Client: The target is a bacterial DUF86 domain-containing protein.

Target sequence: MLDTSRIAERLSLIRGNSRILERDYKDQPKDRFFKDEMFNASAERLLQTAIQACIDISNHIIASLGLKKPKEDTAETFRILYKEGILPEDFAKTMVSITGYRNVLVHGYLDVDKEETYKNINFHLDDLAQFAKYIEEFLERYEAKMKR

Starting minibinder: SEEKFNLSSEQARLVAENLVDRVAFYAKKKGLSLEETVKVLVDRIAKYHAKLSPKEQSKLITKILKEVRKKLGEEAVEKVAAAFPEAAEDYYAQ

The two are predicted to dock like this:
């Protein structure tokens, strides 16, 4: 059973973090990420939690629709969303790439490549917003179907 | 002032969450003892601490100790706080 309230909370987090990153972090000089540890660490946290929210939403949808649950494979998570018509194929591949950054964080490294943080902020914020939009479109279709 | 905007407090929260989550996961993966984990935390906190005003240090340490309690427990809080006694005063005043 789809928990739309839970999904809405995660969408709000994705949009809120993306707005903060765009306002205060995007287009800052690259060397600031290397020289200012608090600036970089806060950017990493904003990205990590937004990306995690994308993964959490995706896994919840898969489970709630009774689909085959991937075993420890976030790439498979987004492929299933593509197969269900929720994400276009090229966009699902983009989300797999973005979650690669998050996977480095969870593999127990104390330091993350600051270049990757800079790249994600400057080149992938629109992708996070676009993910939220695809999920909203799916929810609209899902809710219309349930009202039949 | 900066406190009215609460921007510095929000950065402190984000930094504390990032630091503690990452160290806690690293410590679990490496099988570190509590003492080893605290040492890693203290060494990394010192990097931020040295660049901050006393008020900012107190704000950051308070956020860090809250995360340490949640992820690592009360004994870890006591050991980390002992490394930054002046900055930790506000945490214990709560």
């Amino acid at each position: 059973m789809l928990d739309t309230s839970r999904i809405a909370e995660r969408l709000s987090l994705i949009r809120g973090n993306s707005r903060i990153l765009e306002r205060d972090y995007k287009d800052q000089p690259k060397d600031r990420f290397f020289k200012d540890e608090m600036f970089n660490a806060s950017a990493e946290r904003l990205l990590q939690t937004a990306i995690q929210a994308c993964i959490d939403i995706s896994n919840h949808i898969i489970a709630s629709l009774g689909l085959k649950k991937p075993k420890e494979d976030t790439a498979e998570t987004f492929r299933i969303l593509y197969k269900e018509g929720i994400l276009p194929e090229d966009f699902a591949k983009t989300m797999v790439s973005i979650t690669g950054y998050r996977n480095v964080l969870v593999h127990g490294y104390l330091d993350v490549d600051k270049e990757e943080t800079y790249k994600n902020i400057n080149f992938h914020l629109d992708d996070l917003a676009q993910f939220a939009k695809y999920i909203e479109e799916f929810l609209e279709r899902y809710e219309a179907k349930m009202k039949r | 002032s900066e406190e009215k905007f609460n921007l510095s407090s929000e950065q402190a929260r984000l930094v504390a969450e990032n630091l503690v989550d990452r160290v806690a996961f690293y410590a679990k993966k490496k099988g570190l003892s509590l003492e080893e984990t605290v040492k890693v935390l203290v060494d990394r906190i010192a990097k931020y601490h040295a660049k901050l005003s006393p008020k900012e240090q107190s704000k950051l340490i308070t956020k860090i100790l809250k995360e340490v309690r949640k992820k690592l427990g009360e004994e870890a809080v006591e050991k980390v706080a002992a490394a930054f006694p002046e900055a930790a005063e506000d945490y214990y005043a709560q």

Every structure and binding outcome here is computed, not measured.

The first round gives the binder glutamine in place of Phe5, tyrosine in place of Gln11 and phenylalanine in place of His49. What happens?

Consultant: Together they are predicted to improve binding, and this design becomes the reference. In helix 1, Gln11 only grazed the target, whereas Tyr11 lies against the target's Met38, Phe39 and Ser42 and hydrogen-bonds to the Phe39 backbone. Positions 5 and 49 make no steady contact either way, so tyrosine is the likeliest contributor, though it isn't tested alone.

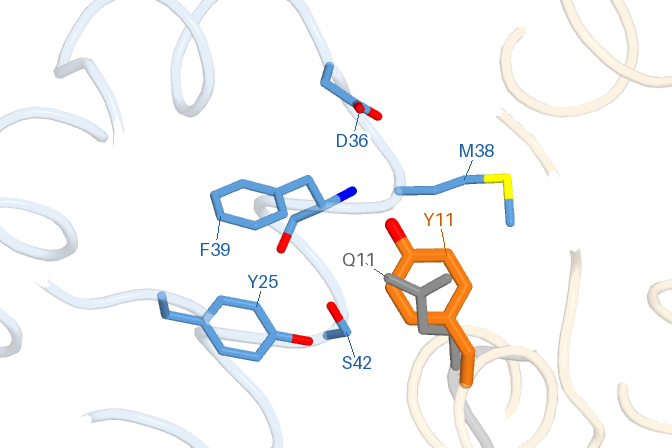
Tyrosine in place of Gln11 near the target's Met38, Phe39 and Ser42, with the old side chain gray, the new one orange and target residues blue. Only one of the repeated predictions is pictured each time, with dashes for its possible hydrogen bonds; the text counts only contacts that most of the models share.

Client: Next, in helix 1: aspartate in place of Glu17, tryptophan in place of Arg22 and methionine in place of Tyr26?

Consultant: The calculation strongly disfavors them, so the reference stays. Shorter Asp17 loses the salt bridge to the target's Arg45. Trp22 rests on the target's Leu105, Val106, Gly108 and Tyr109 but cannot pair with Glu44 as arginine did. Met26 lets go of the target's Leu110. Any of these losses could matter.

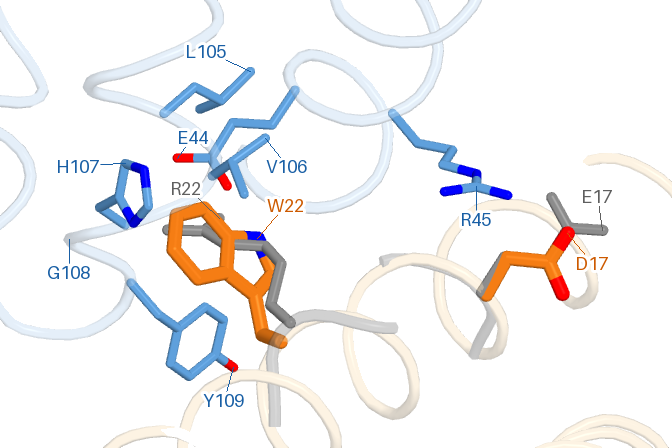
Tryptophan in place of Arg22 and aspartate in place of Glu17, with the target's Glu44, Arg45 and Leu105 through Tyr109.

Client: What about arginine in place of Tyr48, in helix 2?

Consultant: That is predicted to destabilize the complex and is dropped. Tyrosine lay against the target's Glu37 and Met38; arginine still touches Met38 and forms a salt bridge with Glu37. The broad ring apparently offers more here than a charge pair.

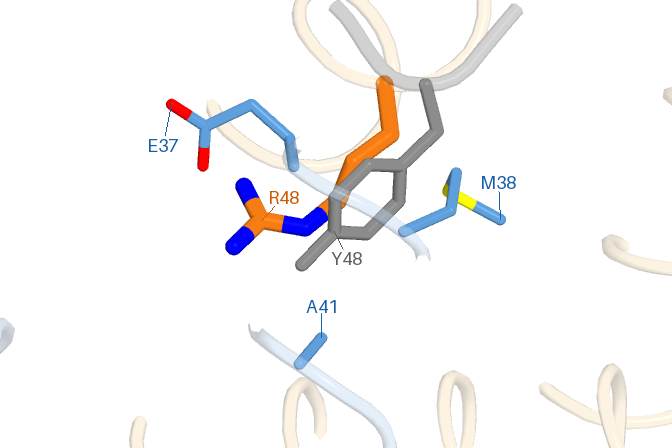
Arginine in place of Tyr48, beside the target's Glu37 and Met38.

Client: And valine in place of Phe25, in helix 1?

Consultant: The calculation favors it, giving a new reference. Phenylalanine pressed on the target's Val106 and His107, which valine hardly reaches. Meanwhile, the binder's Arg22 moves a backbone hydrogen bond from the target's Leu105 to Leu110, and the binder's Arg44 gains contact with Leu110. Perhaps removing the ring lets the binder settle against that loop.

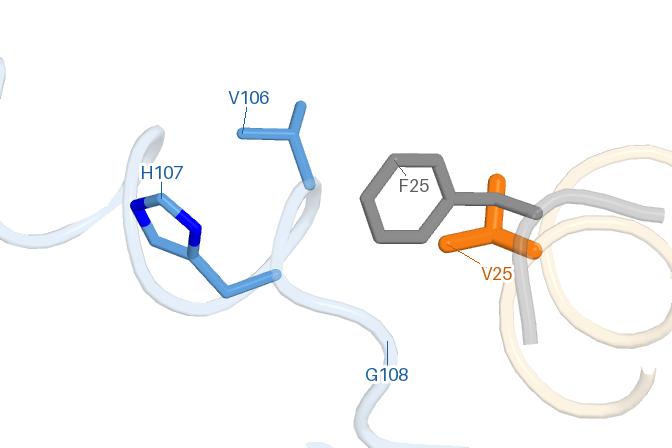
Valine in place of Phe25, near the target's Val106, His107 and Gly108.

Client: Now glutamate in place of Leu14, arginine in place of Val25 and lysine in place of Gln57?

Consultant: Predicted binding is about the same, and the reference stands. In helix 1, Glu14 keeps leucine's contacts with the target's Ser42, Arg45 and Leu46, while Arg25 reaches the target's Val106 and hydrogen-bonds to its backbone. Position 57, in helix 3, stays clear of the interface. Gains and losses may be cancelling.

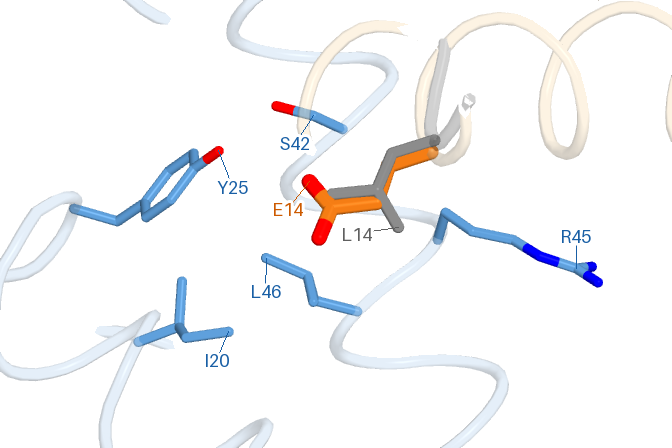
Glutamate in place of Leu14, by the target's Ser42, Arg45 and Leu46.

Client: Valine in place of Asn6?

Consultant: The calculation is indifferent, so asparagine remains. Neither side chain at this loop position has steady contact with the target.

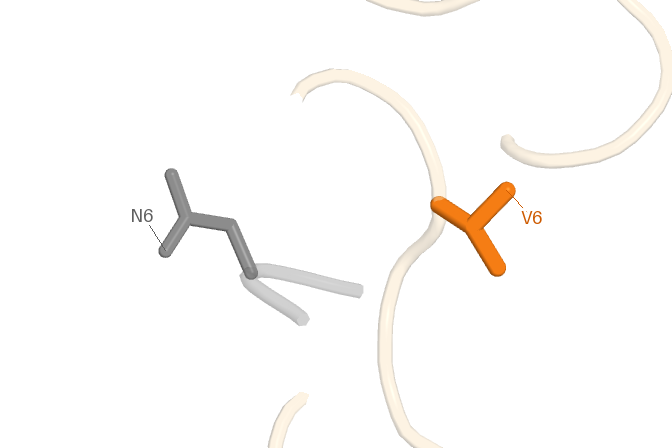
Valine in place of Asn6, with the old binder laid onto the new pose and no target residue close enough to draw.

Client: How does methionine in place of Arg44, in helix 2, fare?

Consultant: It is predicted to impair binding, and we keep arginine. Arg44 leaned on the target's Leu110 and formed a salt bridge with Asp111. Uncharged methionine only brushes Tyr109 and Leu110, which suggests that the charge pair is valuable.

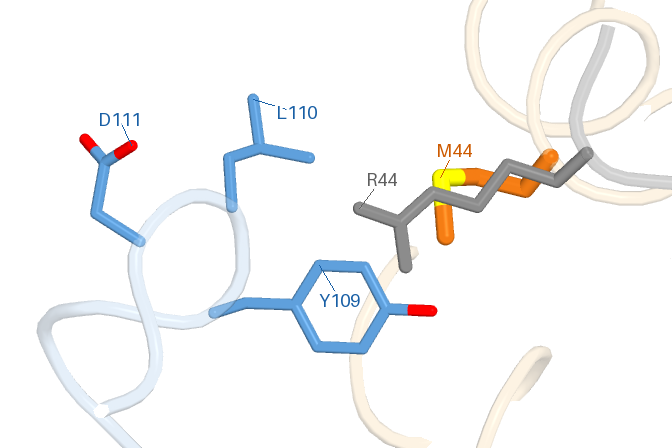
Methionine in place of Arg44, facing the target's Tyr109, Leu110 and Asp111.

Client: Isoleucine in place of Leu52, in the loop after helix 2?

Consultant: Computed binding hardly moves, and leucine stays. Contact with the target's Met38 becomes faint, and the binder's Lys29 loses a hydrogen bond to the target's His107 backbone, with no evident cost.

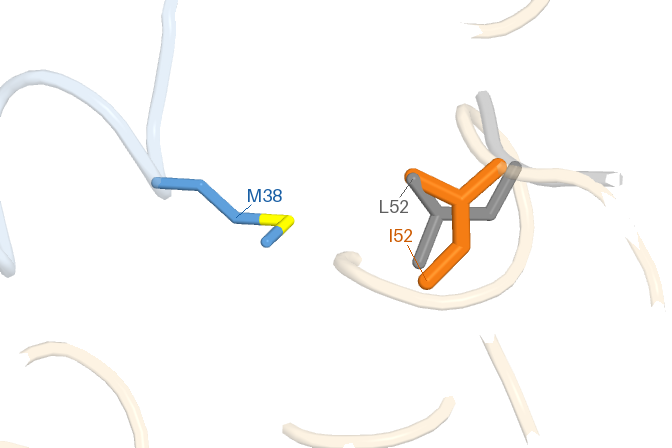
Isoleucine in place of Leu52, next to the target's Met38.

Client: Take isoleucine in place of Leu7, isoleucine in place of Val40 and alanine in place of Asp90.

Consultant: This set is predicted to stabilize the complex and becomes the reference. Two glancing contacts firm up: Ile7, in the loop before helix 1, meets the target's Met38, and Ile40, in helix 2, meets its Leu110. The binder's Lys51 also gains a hydrogen bond to the target's Lys35 backbone. Position 90, in helix 5, makes no steady contact. Closer hydrophobic packing is a plausible reason, but no single change can claim it.

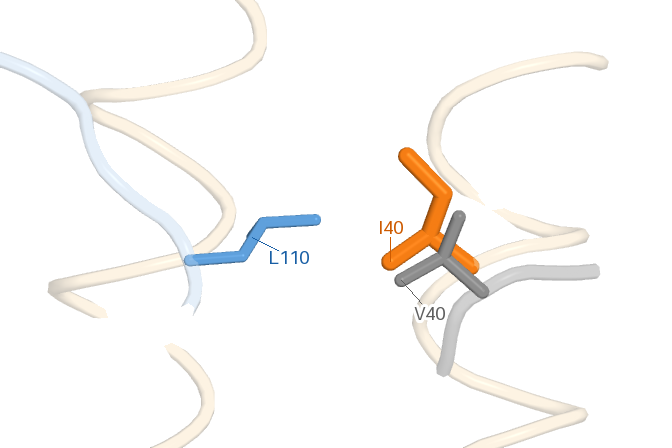
Isoleucine in place of Val40, alongside the target's Leu110.

Client: Then leucine in place of Glu17, leucine in place of Asn18 and alanine in place of Leu52?

Consultant: Binding is predicted to be severely impaired, so none is kept. Both leucines lie against the target, but position 17 gives up its salt bridge to the target's Arg45, and position 18 its hydrogen bond to the target's Glu44. Ala52 falls short of the target's Met38. Leaving charged groups without polar partners is probably costly, though the lost packing may contribute.

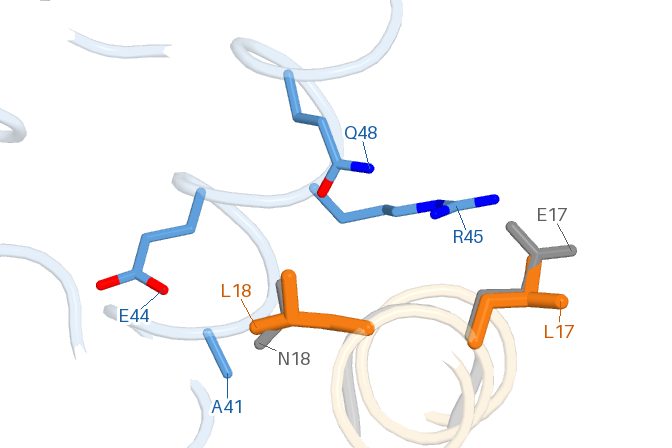
Leucines in place of Asn18 and Glu17, with the target's Ala41, Glu44 and Arg45.

Client: Tyrosine in place of Val15, in helix 1?

Consultant: The calculation disfavors it heavily, and valine stays. Val15 sat on the target's Met38; tyrosine touches Ala41 as well. However, the binder's Tyr11 leaves the target's Phe39 and Ser42 for Asp24 and Tyr25. The ring seems too large to fit without disturbing its neighbors.

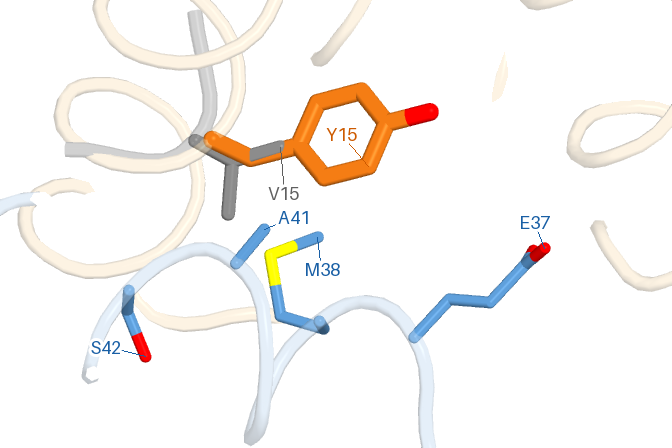
Tyrosine in place of Val15, near the target's Met38, Ala41 and Ser42.

Client: What of isoleucine in place of Val23, tryptophan in place of Tyr26 and valine in place of Arg44?

Consultant: A large destabilization is predicted, and the reference holds. Ile23 and Trp26, in helix 1, pick up the target's Tyr109, but Val44 cannot pair with its Asp111. The binder's Arg22 and Ile40 also lose the target's Leu110. The broken salt bridge echoes the methionine result, though it may be only part of the cost.

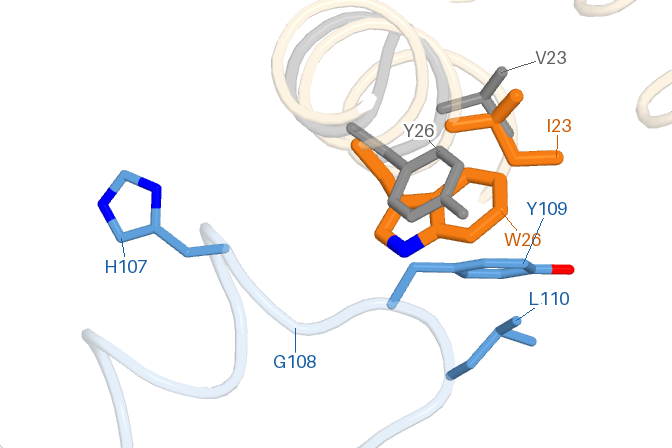
Tryptophan in place of Tyr26 and isoleucine in place of Val23, by the target's Tyr109 and Leu110.

Client: Lysine in place of Arg22?

Consultant: The calculation finds little difference, so arginine is retained. Lysine preserves the salt bridge to the target's Glu44, along with the packing and backbone hydrogen bond at its Leu110. Either long, positive side chain appears to serve.

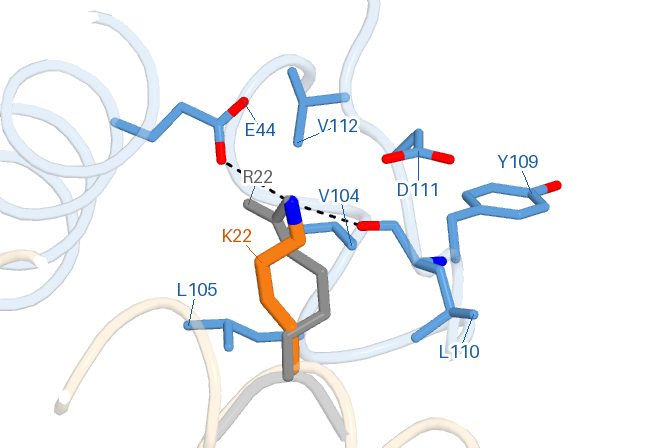
Lysine in place of Arg22, with the target's Glu44 and Leu110.

Client: Isoleucine in place of Leu14?

Consultant: This is disfavored by the calculation and set aside. It touches the same target residues, Ser42, Arg45 and Leu46, so its own contacts don't explain the result. The binder's Tyr11 and Arg22 lose packing on the target's Phe39 and Leu110, respectively. Branching near the backbone, which leucine and glutamate both lack, may shift the helix.

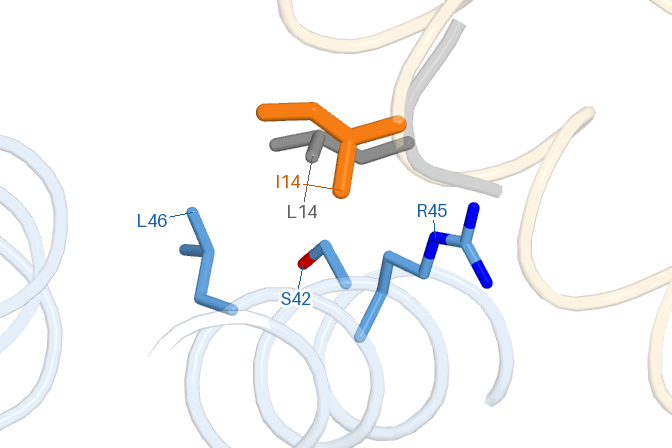
Isoleucine in place of Leu14, against the target's Ser42, Arg45 and Leu46.

Client: Phenylalanine in place of Val15?

Consultant: It is predicted to impair binding sharply and is not adopted. Like tyrosine, it adds the target's Ala41 to Met38, but the binder's Ile40 and Leu52 lose the target's Leu110 and Met38, respectively. With both rings faring alike, bulk is a likelier cause than tyrosine's hydroxyl.

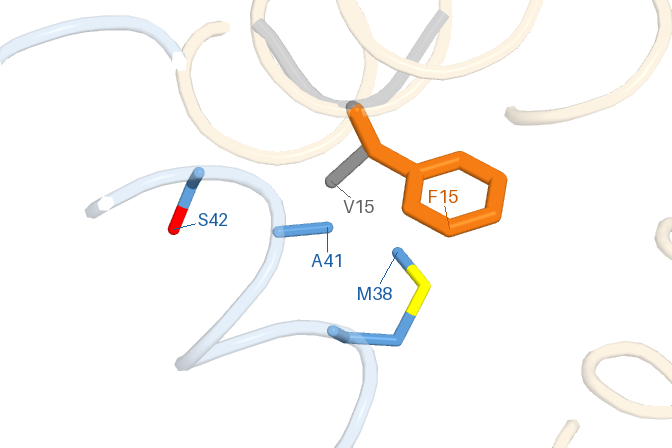
Phenylalanine in place of Val15, beside the target's Met38 and Ala41.

Client: Serine in place of Glu56, in helix 3?

Consultant: Predicted stability is essentially unchanged, and glutamate stays. Neither residue holds any steady contact with the target.

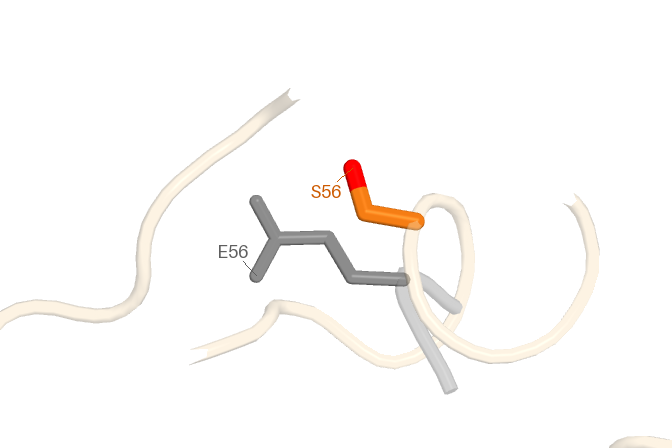
Serine in place of Glu56, with no target residue near enough to draw.

Client: Arginine in place of Lys47, in helix 2?

Consultant: The calculation rates it about level with the reference, which we keep. Lysine scarcely touched the target's Glu37, and arginine forms a salt bridge with it. As at position 48, pairing with Glu37 brings no net predicted gain.

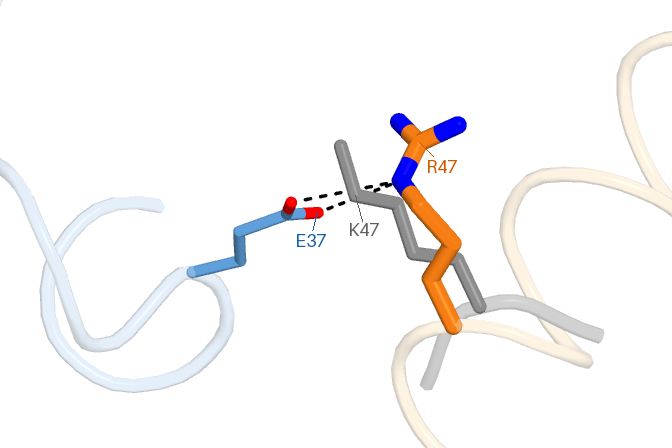
Arginine in place of Lys47, by the target's Glu37.

Client: Which design comes out best overall?

Consultant: The one carrying Gln5, Ile7, Tyr11, Val25, Ile40, Phe49 and Ala90. It is predicted to bind far better than the start, with a confidently modelled interface.

Final sequence: SEEKQNISSEYARLVAENLVDRVAVYAKKKGLSLEETVKILVDRIAKYFAKLSPKEQSKLITKILKEVRKKLGEEAVEKVAAAFPEAAEAYYAQ

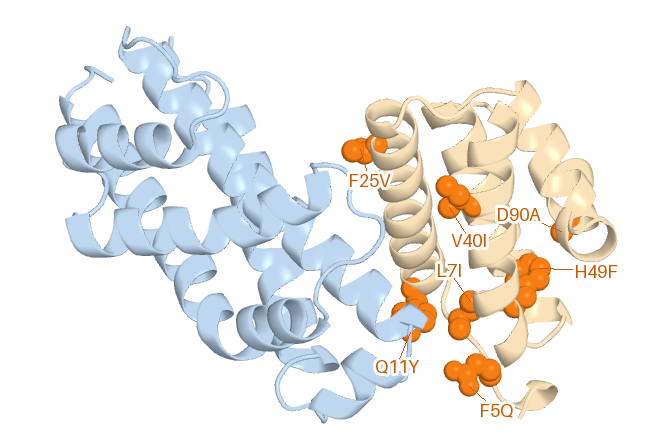
The final complex, with the target pale blue, the binder pale orange and side chains that differ from the start as orange spheres.

Client: So what does this target want from a binder?

Consultant: The predictions favor two hydrophobic patches joined by polar pairs. The target's Met38 is surrounded by the binder's Ile7, Tyr11, Val15, Tyr48, Leu52 and Leu60, and its Leu110 by the binder's Arg22, Tyr26 and Ile40. Between them, the favored design pairs binder Glu17 with target Arg45, binder Asn18 and Arg22 with target Glu44, and binder Arg44 with target Asp111.

On the binder, the calculation prefers tyrosine at 48, leucine over isoleucine at 14, and valine over phenylalanine at 25, and it accepts lysine at 22. Tyrosine at 11 and isoleucine at 7 and 40 are favored as parts of groups. It argues against rings at 15, removing the charge at 44, and combinations that strip the polar partners from the target's Glu44 and Arg45. Extra contacts alone do not ensure a predicted gain, especially when they displace existing ones.